Engineer: The target is a DUF1934 domain-containing protein: MKIRMRNTIQFDEQLEVIDQLYDVEVHEKGDYSYLLFYNEEKEKVVIKFHGQELVMSRFSNPKTIMRFLKDSDSLAYIPTPMGMQEFIIQTNRYQVDGQKIELDYQLQNQEGHPFASYQLEITWG

The starting binder is a nanobody, numbered sequentially along its chain: QVQLQESGGGLVQPGGSLRLSCAASGTTNIPLNTGWYRQAPGKERELVASIALGRFIGYAESVEGRFTISRDNVKNTLYLQMNSLKPEDTAMYYCRDELRYSWGQGTQVTVSS

Predicted starting complex, target first:
Amino acid sequence: MKIRMRNTIQFDEQLEVIDQLYDVEVHEKGDYSYLLFYNEEKEKVVIKFHGQELVMSRFSNPKTIMRFLKDSDSLAYIPTPMGMQEFIIQTNRYQVDGQKIELDYQLQNQEGHPFASYQLEITWG
Amino acid sequence: QVQLQESGGGLVQPGGSLRLSCAASGTTNIPLNTGWYRQAPGKERELVASIALGRFIGYAESVEGRFTISRDNVKNTLYLQMNSLKPEDTAMYYCRDELRYSWGQGTQVTVSS
């Protein structure tokens, strides 16, 4: 079973597409679904979601966490050489339909200014 | 596929300067999440400088104030300007596309009298 993660990133006038395919395990528990895979660095990635929330955790050292809420702002914690950086996530679209997730969001600095836009499409099967 | 090619390494005296280049191909623009790493003989590869999310720049403590990372989107090239070089900066230097996990081949920097 495969997961495809296609992320279209817009920064200023530049467009970058990241399109990645991994082997995936799919689990259901309570109201949540879980997608589990390993990236090229052999780090575990867990996508925990339901119709209103998605949490992506990458088990790096330190751990990366991105939380997406359908109707609210949320936080991303991204490791850098300068330590963990905290960004505001503004989710503009979050839709789960069958084995497809569509997630449009913006990252904002700590002052609330957007600087990058993302269209993430996740499909599995 | 994104391909990265470093250049600009060489032999330099202590206190000297070098500018490393990383040319990206297989992409329209230089990747937004990029970094420079180095590996000295007998040591693990370490992060030297990075640009995250197209704009967030960080440096290792050992090079802060001496090294500058930058991007030239017209030339599709990532740079590392290295000033006030020390023998401890001697290493193979690599650029990396952080999101695609792609490495360049490396360029040697040797700081010696």

Analyst: All structures and binding changes here are computed predictions, not measurements.

Engineer: How would Ile30Asn + Arg100His, in the binder's CDR1 and CDR3, alter its engagement with the target?

Analyst: It is predicted to weaken engagement greatly, so the starting design remains the incumbent. Binder Arg100 forms a salt bridge with target Glu16, hydrogen-bonds to the Val17 backbone and lies against Ile18, while binder Ile30 only grazes target Gln14. The variant cannot be placed reliably on the target. Histidine, shorter and mostly uncharged, probably replaces arginine poorly, but this step does not separate the changes.

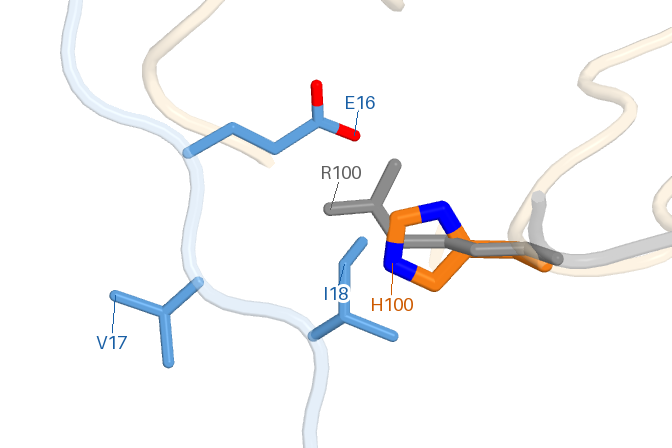
Arg100His beside target Glu16, Val17 and Ile18, with the old side chain gray, the new one orange and target residues blue. These views use one predicted model apiece and draw its polar contacts as dashes; the text goes by what most predictions agree on, which may be fewer bonds.

Engineer: True or false: compared with the incumbent, Arg55Thr + Phe56Arg in CDR2 changes binding very little.

Analyst: False; predicted binding deteriorates sharply. Binder Arg55 rests against target Phe11 and Phe115, and binder Phe56 brushes target Thr80 and Gln85. No dependable bound arrangement emerges afterward. Shortening one side chain and charging its neighbor may suit this aromatic patch badly, though either change could be responsible.

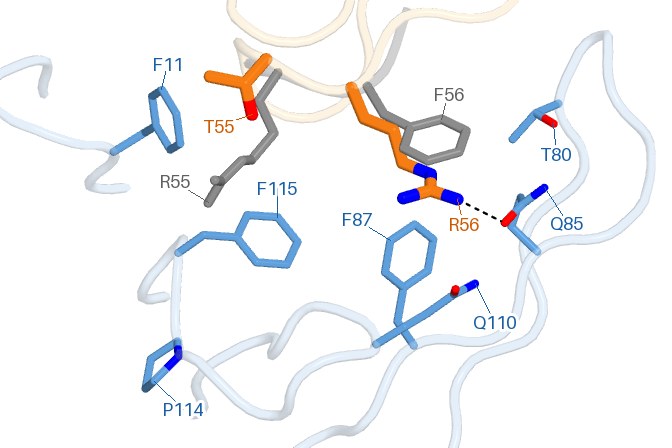
Arg55Thr + Phe56Arg, with target residues including Phe11, Thr80, Gln85 and Phe115.

Engineer: Does Tyr59Val in CDR2 bring about stronger binding than the incumbent's?

Analyst: No; predicted binding is about the same, so tyrosine stays. Neither side chain keeps steady contact with the target, which probably explains the tolerance. Binder Leu32 gains contact with target Gln14, without evident benefit.

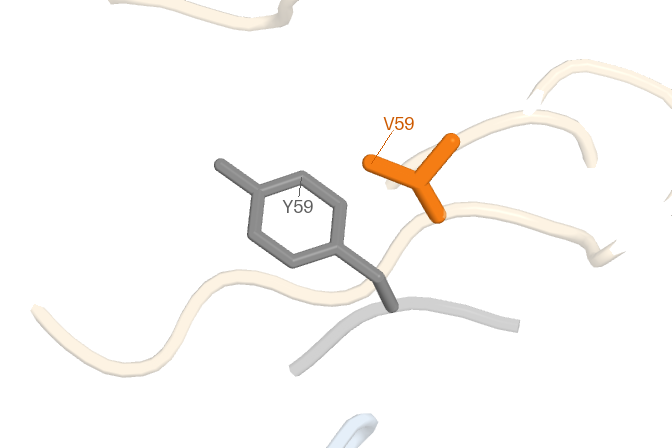
Tyr59Val, with no target residue near enough to be drawn.

Engineer: How would Leu99Arg in CDR3 affect engagement?

Analyst: It strengthens predicted engagement and joins the incumbent. Like leucine, arginine lies against target Ile18 and makes a backbone hydrogen bond to Gln20, so its long carbon stem apparently serves the same purpose. Elsewhere, binder Arg55 gains a salt bridge with target Asp12, and binder Leu32 and Leu53 settle against target Glu16 and Ile78, respectively. Binder Arg100 loses its Ile18 contact. The benefit may be indirect, since the contacts at position 99 do not explain it.

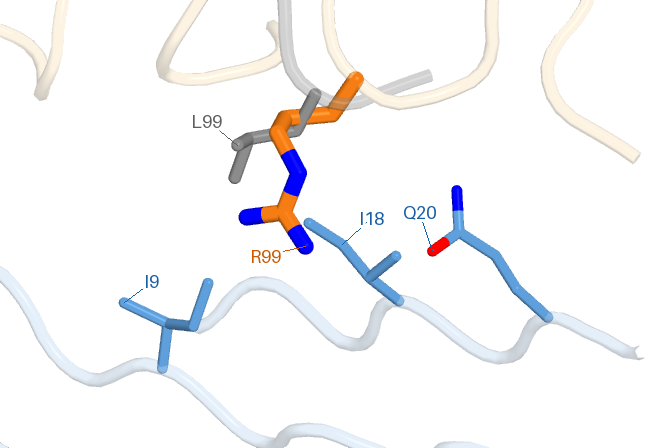
Leu99Arg beside target Ile9, Ile18 and Gln20.

Engineer: True or false: Asn33Asp + Ala52Trp, in CDR1 and CDR2, makes little difference to binding.

Analyst: False; modelled binding improves, and both changes carry forward. Binder Ala52 reaches only target Thr80 and Pro81, whereas tryptophan also reaches Phe87, Leu107 and Phe115. Binder Leu53 shifts from target Ile78 and Phe87 to Phe11, which binder Phe56 now meets and Leu32 leaves. Position 33 has no steady target contact before or after. A large ring filling a hydrophobic patch is the plausible explanation, but its effect is not isolated.

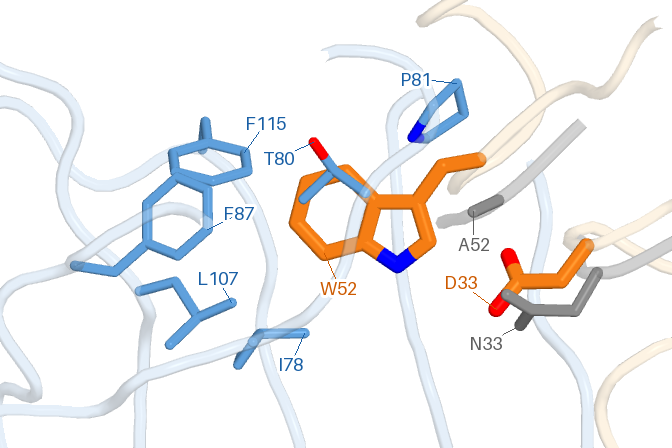
Asn33Asp + Ala52Trp, with target Ile78, Thr80, Pro81, Phe87, Leu107 and Phe115.

Engineer: Does Phe56Leu in CDR2 give stronger binding than this incumbent?

Analyst: No, predicted binding weakens, and phenylalanine stays. Leucine keeps the contact with target Met82 but trades Phe11 for Phe115, while binder Trp52 trades target Leu107 for Ile78. Both side chains are hydrophobic, so the flat ring may matter for meeting Phe11 and seating the tryptophan.

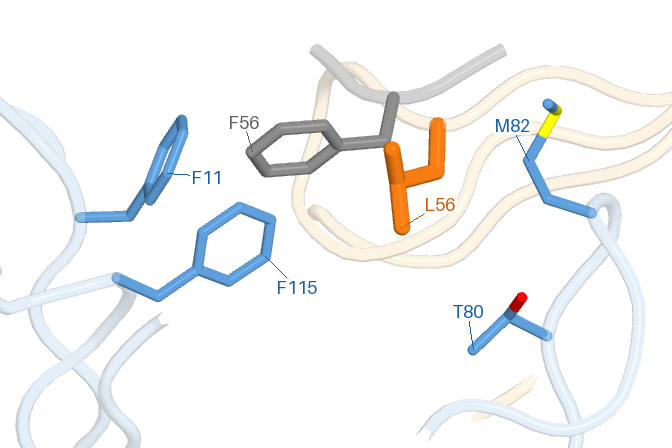
Phe56Leu beside target Phe11, Thr80, Met82 and Phe115.

Engineer: What would Ile57Val, next along the loop, do to engagement?

Analyst: It leaves computed engagement essentially unchanged and is not kept. Both side chains only skim target Pro81 and Met82, so removing a methyl group probably costs little.

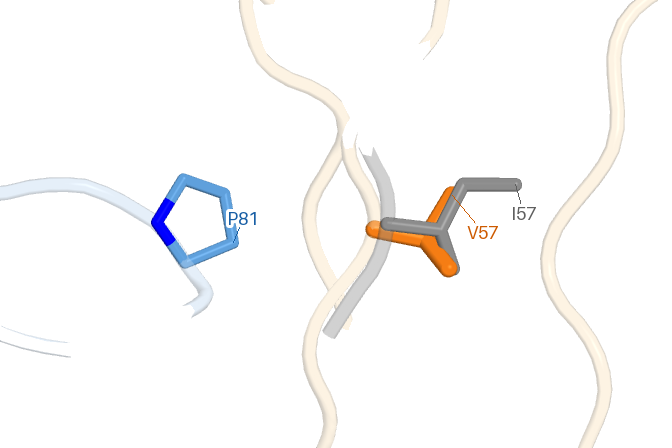
Ile57Val beside target Pro81.

Engineer: True or false: Trp52Ala + Tyr101Gly, in CDR2 and CDR3, changes binding very little.

Analyst: False; predicted binding deteriorates greatly. Alanine retains only target Thr80 from the broad patch under tryptophan. Binder Tyr101 hydrogen-bonds to target Asn39 and lies along Asn39, Glu40 and Glu41, whereas glycine scarcely reaches Glu41. Binder Leu53 and Phe56 also lose target Phe11. Removing either ring could be costly, and their shares are unresolved.

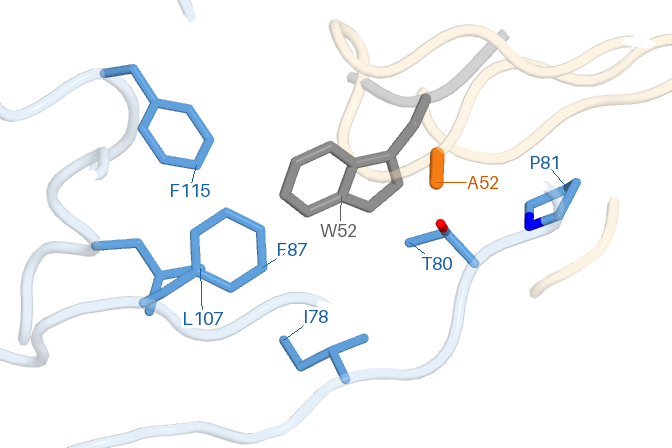
Trp52Ala beside target Ile78, Thr80, Pro81, Phe87, Leu107 and Phe115.

Engineer: Does Asn29Gly in CDR1 bring about stronger binding?

Analyst: No; expected binding roughly matches the incumbent's, and asparagine stays. Glycine gives up the contact with target Gln14, and binder Ile30 loses its backbone hydrogen bond to that residue. These contacts appear dispensable.

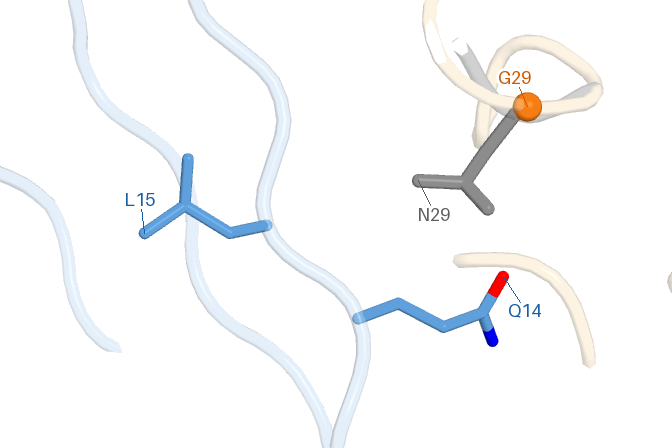
Asn29Gly beside target Gln14 and Leu15.

Engineer: How would the neighboring change, Ile30Leu, alter engagement?

Analyst: It leaves predicted engagement about level, so the incumbent stands. The backbone hydrogen bond to target Gln14 disappears, as does binder Asn29's contact there, and leucine finds no steady partner. Again, this stretch of CDR1 seems to contribute little.

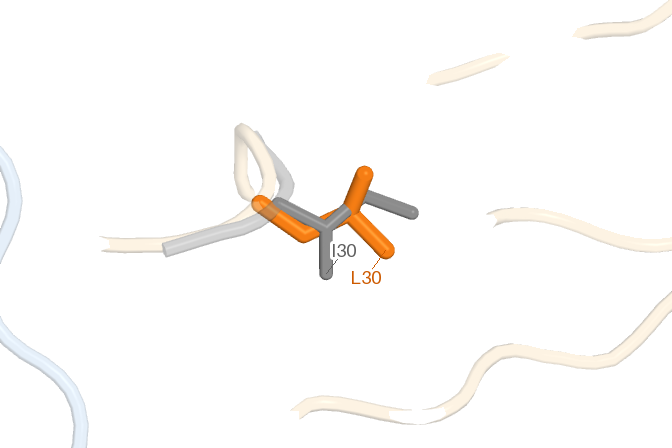
Ile30Leu, with no target residue close enough to show.

Engineer: True or false: Leu32Met in CDR1 hardly alters binding relative to the incumbent.

Analyst: False; predicted binding improves, and methionine is kept. It preserves leucine's contacts with target Ile9, Gln14 and Glu16, including the backbone hydrogen bond to Glu16, and adds Leu15. Binder Trp52 gains target Ile78, and binder Leu53 gains a backbone hydrogen bond to target Gln14 as binder Asn29 and Ile30 release it. The longer, flexible side chain may fit this strand better and let CDR2 settle closer.

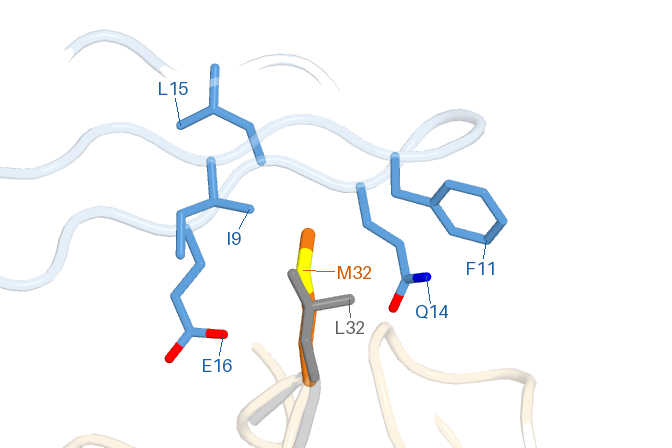
Leu32Met beside target Ile9, Phe11, Gln14, Leu15 and Glu16.

Engineer: Does Arg100Ser in CDR3 strengthen binding?

Analyst: No, predicted binding weakens drastically, and the variant has no trustworthy placement. Serine is neutral and too short to reproduce arginine's salt bridge to target Glu16, hydrogen bond to the Val17 backbone and contact with Ile18. This step isolates Arg100 and suggests that it anchors the binder on this strand.

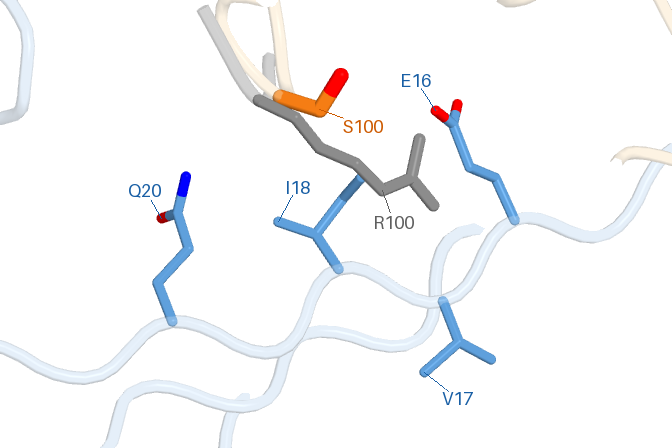
Arg100Ser beside target Glu16, Val17, Ile18 and Gln20.

Engineer: How would Met32Asn in CDR1 affect engagement?

Analyst: It greatly weakens modelled engagement. Asparagine keeps the backbone hydrogen bond to target Glu16 and adds another hydrogen bond there, but loses methionine's packing against Ile9, Gln14, Leu15 and Glu16. Binder Trp52 also loses target Leu107 and Phe115, and binder Leu53 loses its bond to Gln14. A polar contact apparently cannot repay the lost nonpolar fit.

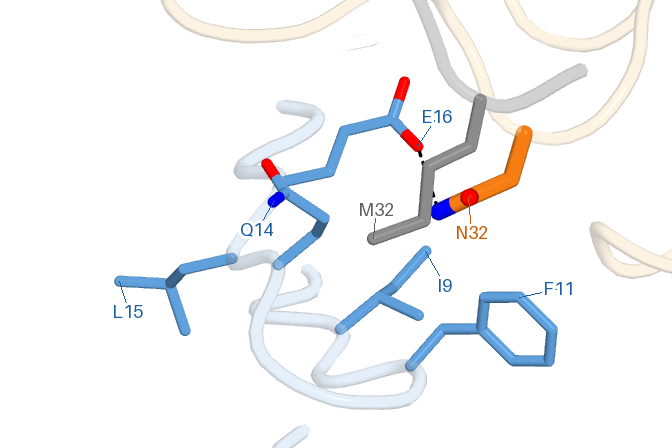
Met32Asn beside target Ile9, Phe11, Gln14, Leu15 and Glu16.

Engineer: True or false: Leu53Val in CDR2 changes binding very little.

Analyst: False; computed binding deteriorates. Leucine nestles against target Phe11 and Phe115 and makes a backbone hydrogen bond to Gln14, while valine merely grazes Phe11 and Tyr118. Binder Phe56 also slips from target Phe11 to Phe115. Valine, shorter and branched nearer the backbone, probably lacks the reach to fill this space.

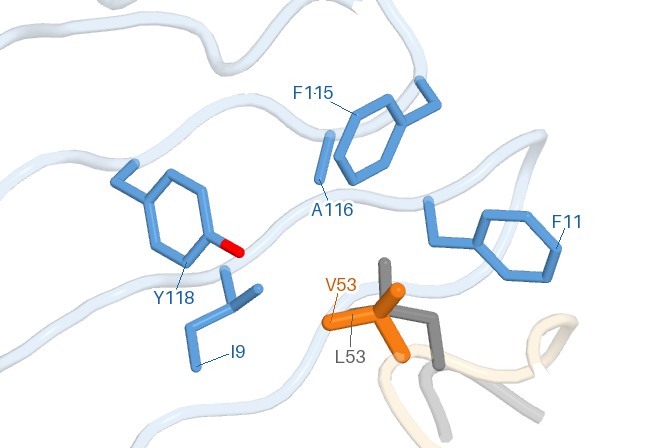
Leu53Val beside target Ile9, Phe11, Phe115, Ala116 and Tyr118.

Engineer: Does Pro31Thr + Arg100Tyr, in CDR1 and CDR3, give stronger binding than the incumbent's?

Analyst: No, predicted binding is far weaker, with no reliable bound arrangement. Binder Pro31 only brushes target Glu16, whereas Arg100 pairs with its charge. Tyrosine offers bulk without a positive charge, consistent with the histidine and serine results, although losing proline could also alter CDR1's shape.

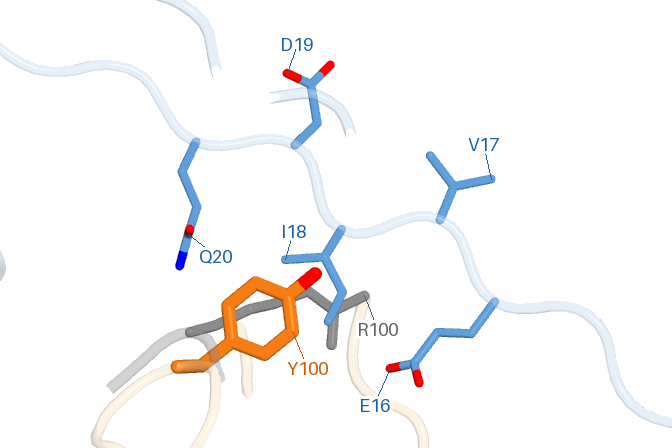
Arg100Tyr beside target Glu16, Val17, Ile18, Asp19 and Gln20.

Engineer: What would Arg55His + Tyr101Asp, in CDR2 and CDR3, do to engagement?

Analyst: It is expected to weaken engagement severely, and the new contacts cannot be assigned with confidence. Binder Arg55 lies against target Phe11 and forms a salt bridge with Asp12, which histidine is unlikely to maintain. Aspartate at 101 would replace a ring with a negative charge near target Glu40 and Glu41. Either could account for the loss.

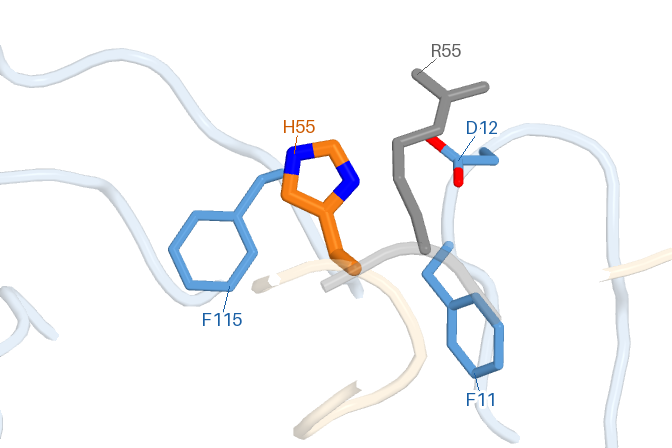
Arg55His beside target Phe11, Asp12 and Phe115.

Engineer: True or false: Arg55Ile + Tyr101Gly, at the same positions, leaves binding much as it is.

Analyst: False; predicted binding deteriorates steeply, again without a credible placement. Isoleucine cannot form the salt bridge with target Asp12, and glycine has no side chain to meet target Asn39, Glu40 and Glu41. No negative charge is added here, so losing the original side chains may be damaging enough.

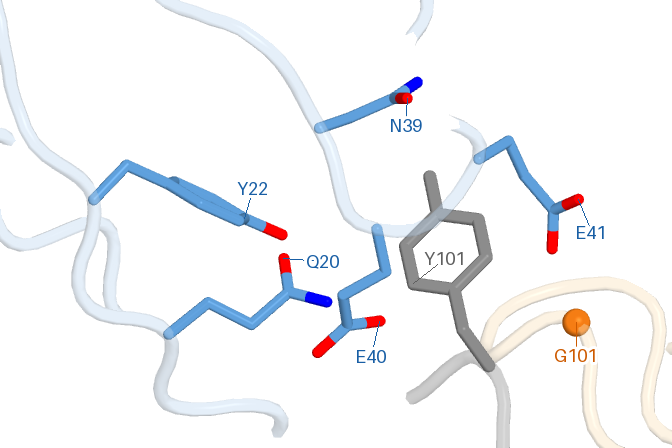
Tyr101Gly beside target Gln20, Tyr22, Asn39, Glu40 and Glu41.

Engineer: Does Met32Gly + Arg96Tyr, in CDR1 and CDR3, bring about stronger binding?

Analyst: No, modelled binding weakens. Glycine keeps the backbone hydrogen bond to target Glu16 but none of methionine's packing. Tyrosine replaces Arg96's salt bridge to target Glu41 with a hydrogen bond, and binder Arg55 and Phe56 both lose target Phe11. Lost packing and lost charge pairing may each contribute.

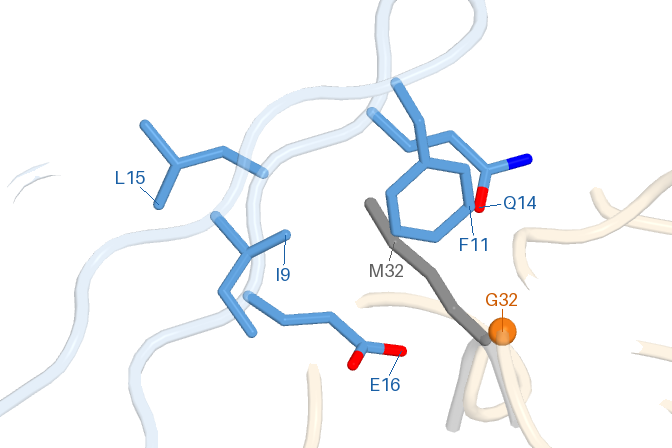
Met32Gly beside target Ile9, Phe11, Gln14, Leu15 and Glu16.

Engineer: Which design is best overall?

Analyst: The incumbent carrying Leu32Met + Asn33Asp + Ala52Trp + Leu99Arg is predicted to bind far better than the start, with a confidently modelled interface. Its sequence is: QVQLQESGGGLVQPGGSLRLSCAASGTTNIPMDTGWYRQAPGKERELVASIWLGRFIGYAESVEGRFTISRDNVKNTLYLQMNSLKPEDTAMYYCRDERRYSWGQGTQVTVSS

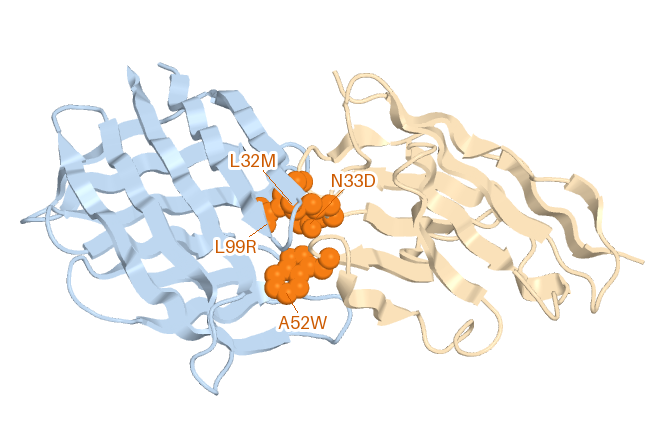
The final complex, with the target pale blue, the binder pale orange and side chains that differ from the start as orange spheres.

Engineer: What does this target want from a binder?

Analyst: The predictions favor large hydrophobic side chains in CDR2. Binder Trp52 covers target Ile78, Thr80, Pro81, Phe87, Leu107 and Phe115, though it is never changed alone. Binder Leu53 and Phe56 meet target Phe11, and smaller replacements fare worse.

Along the target strand from Gln14 to Gln20, they favor flexible, nonpolar methionine at binder position 32, arginine over leucine at 99, and especially arginine at 100, paired with target Glu16. They also support binder Arg55 near target Asp12, and binder Arg96 and Tyr101 at the acidic Glu40 and Glu41 loop, although that evidence comes from paired changes.

Binder positions 29, 30, 57 and 59 tolerate the substitutions tried without gaining from them. For predicted binding, avoid shrinking the hydrophobic contact residues, putting a short polar side chain at 32, or removing the positive charges that face the target's acidic residues.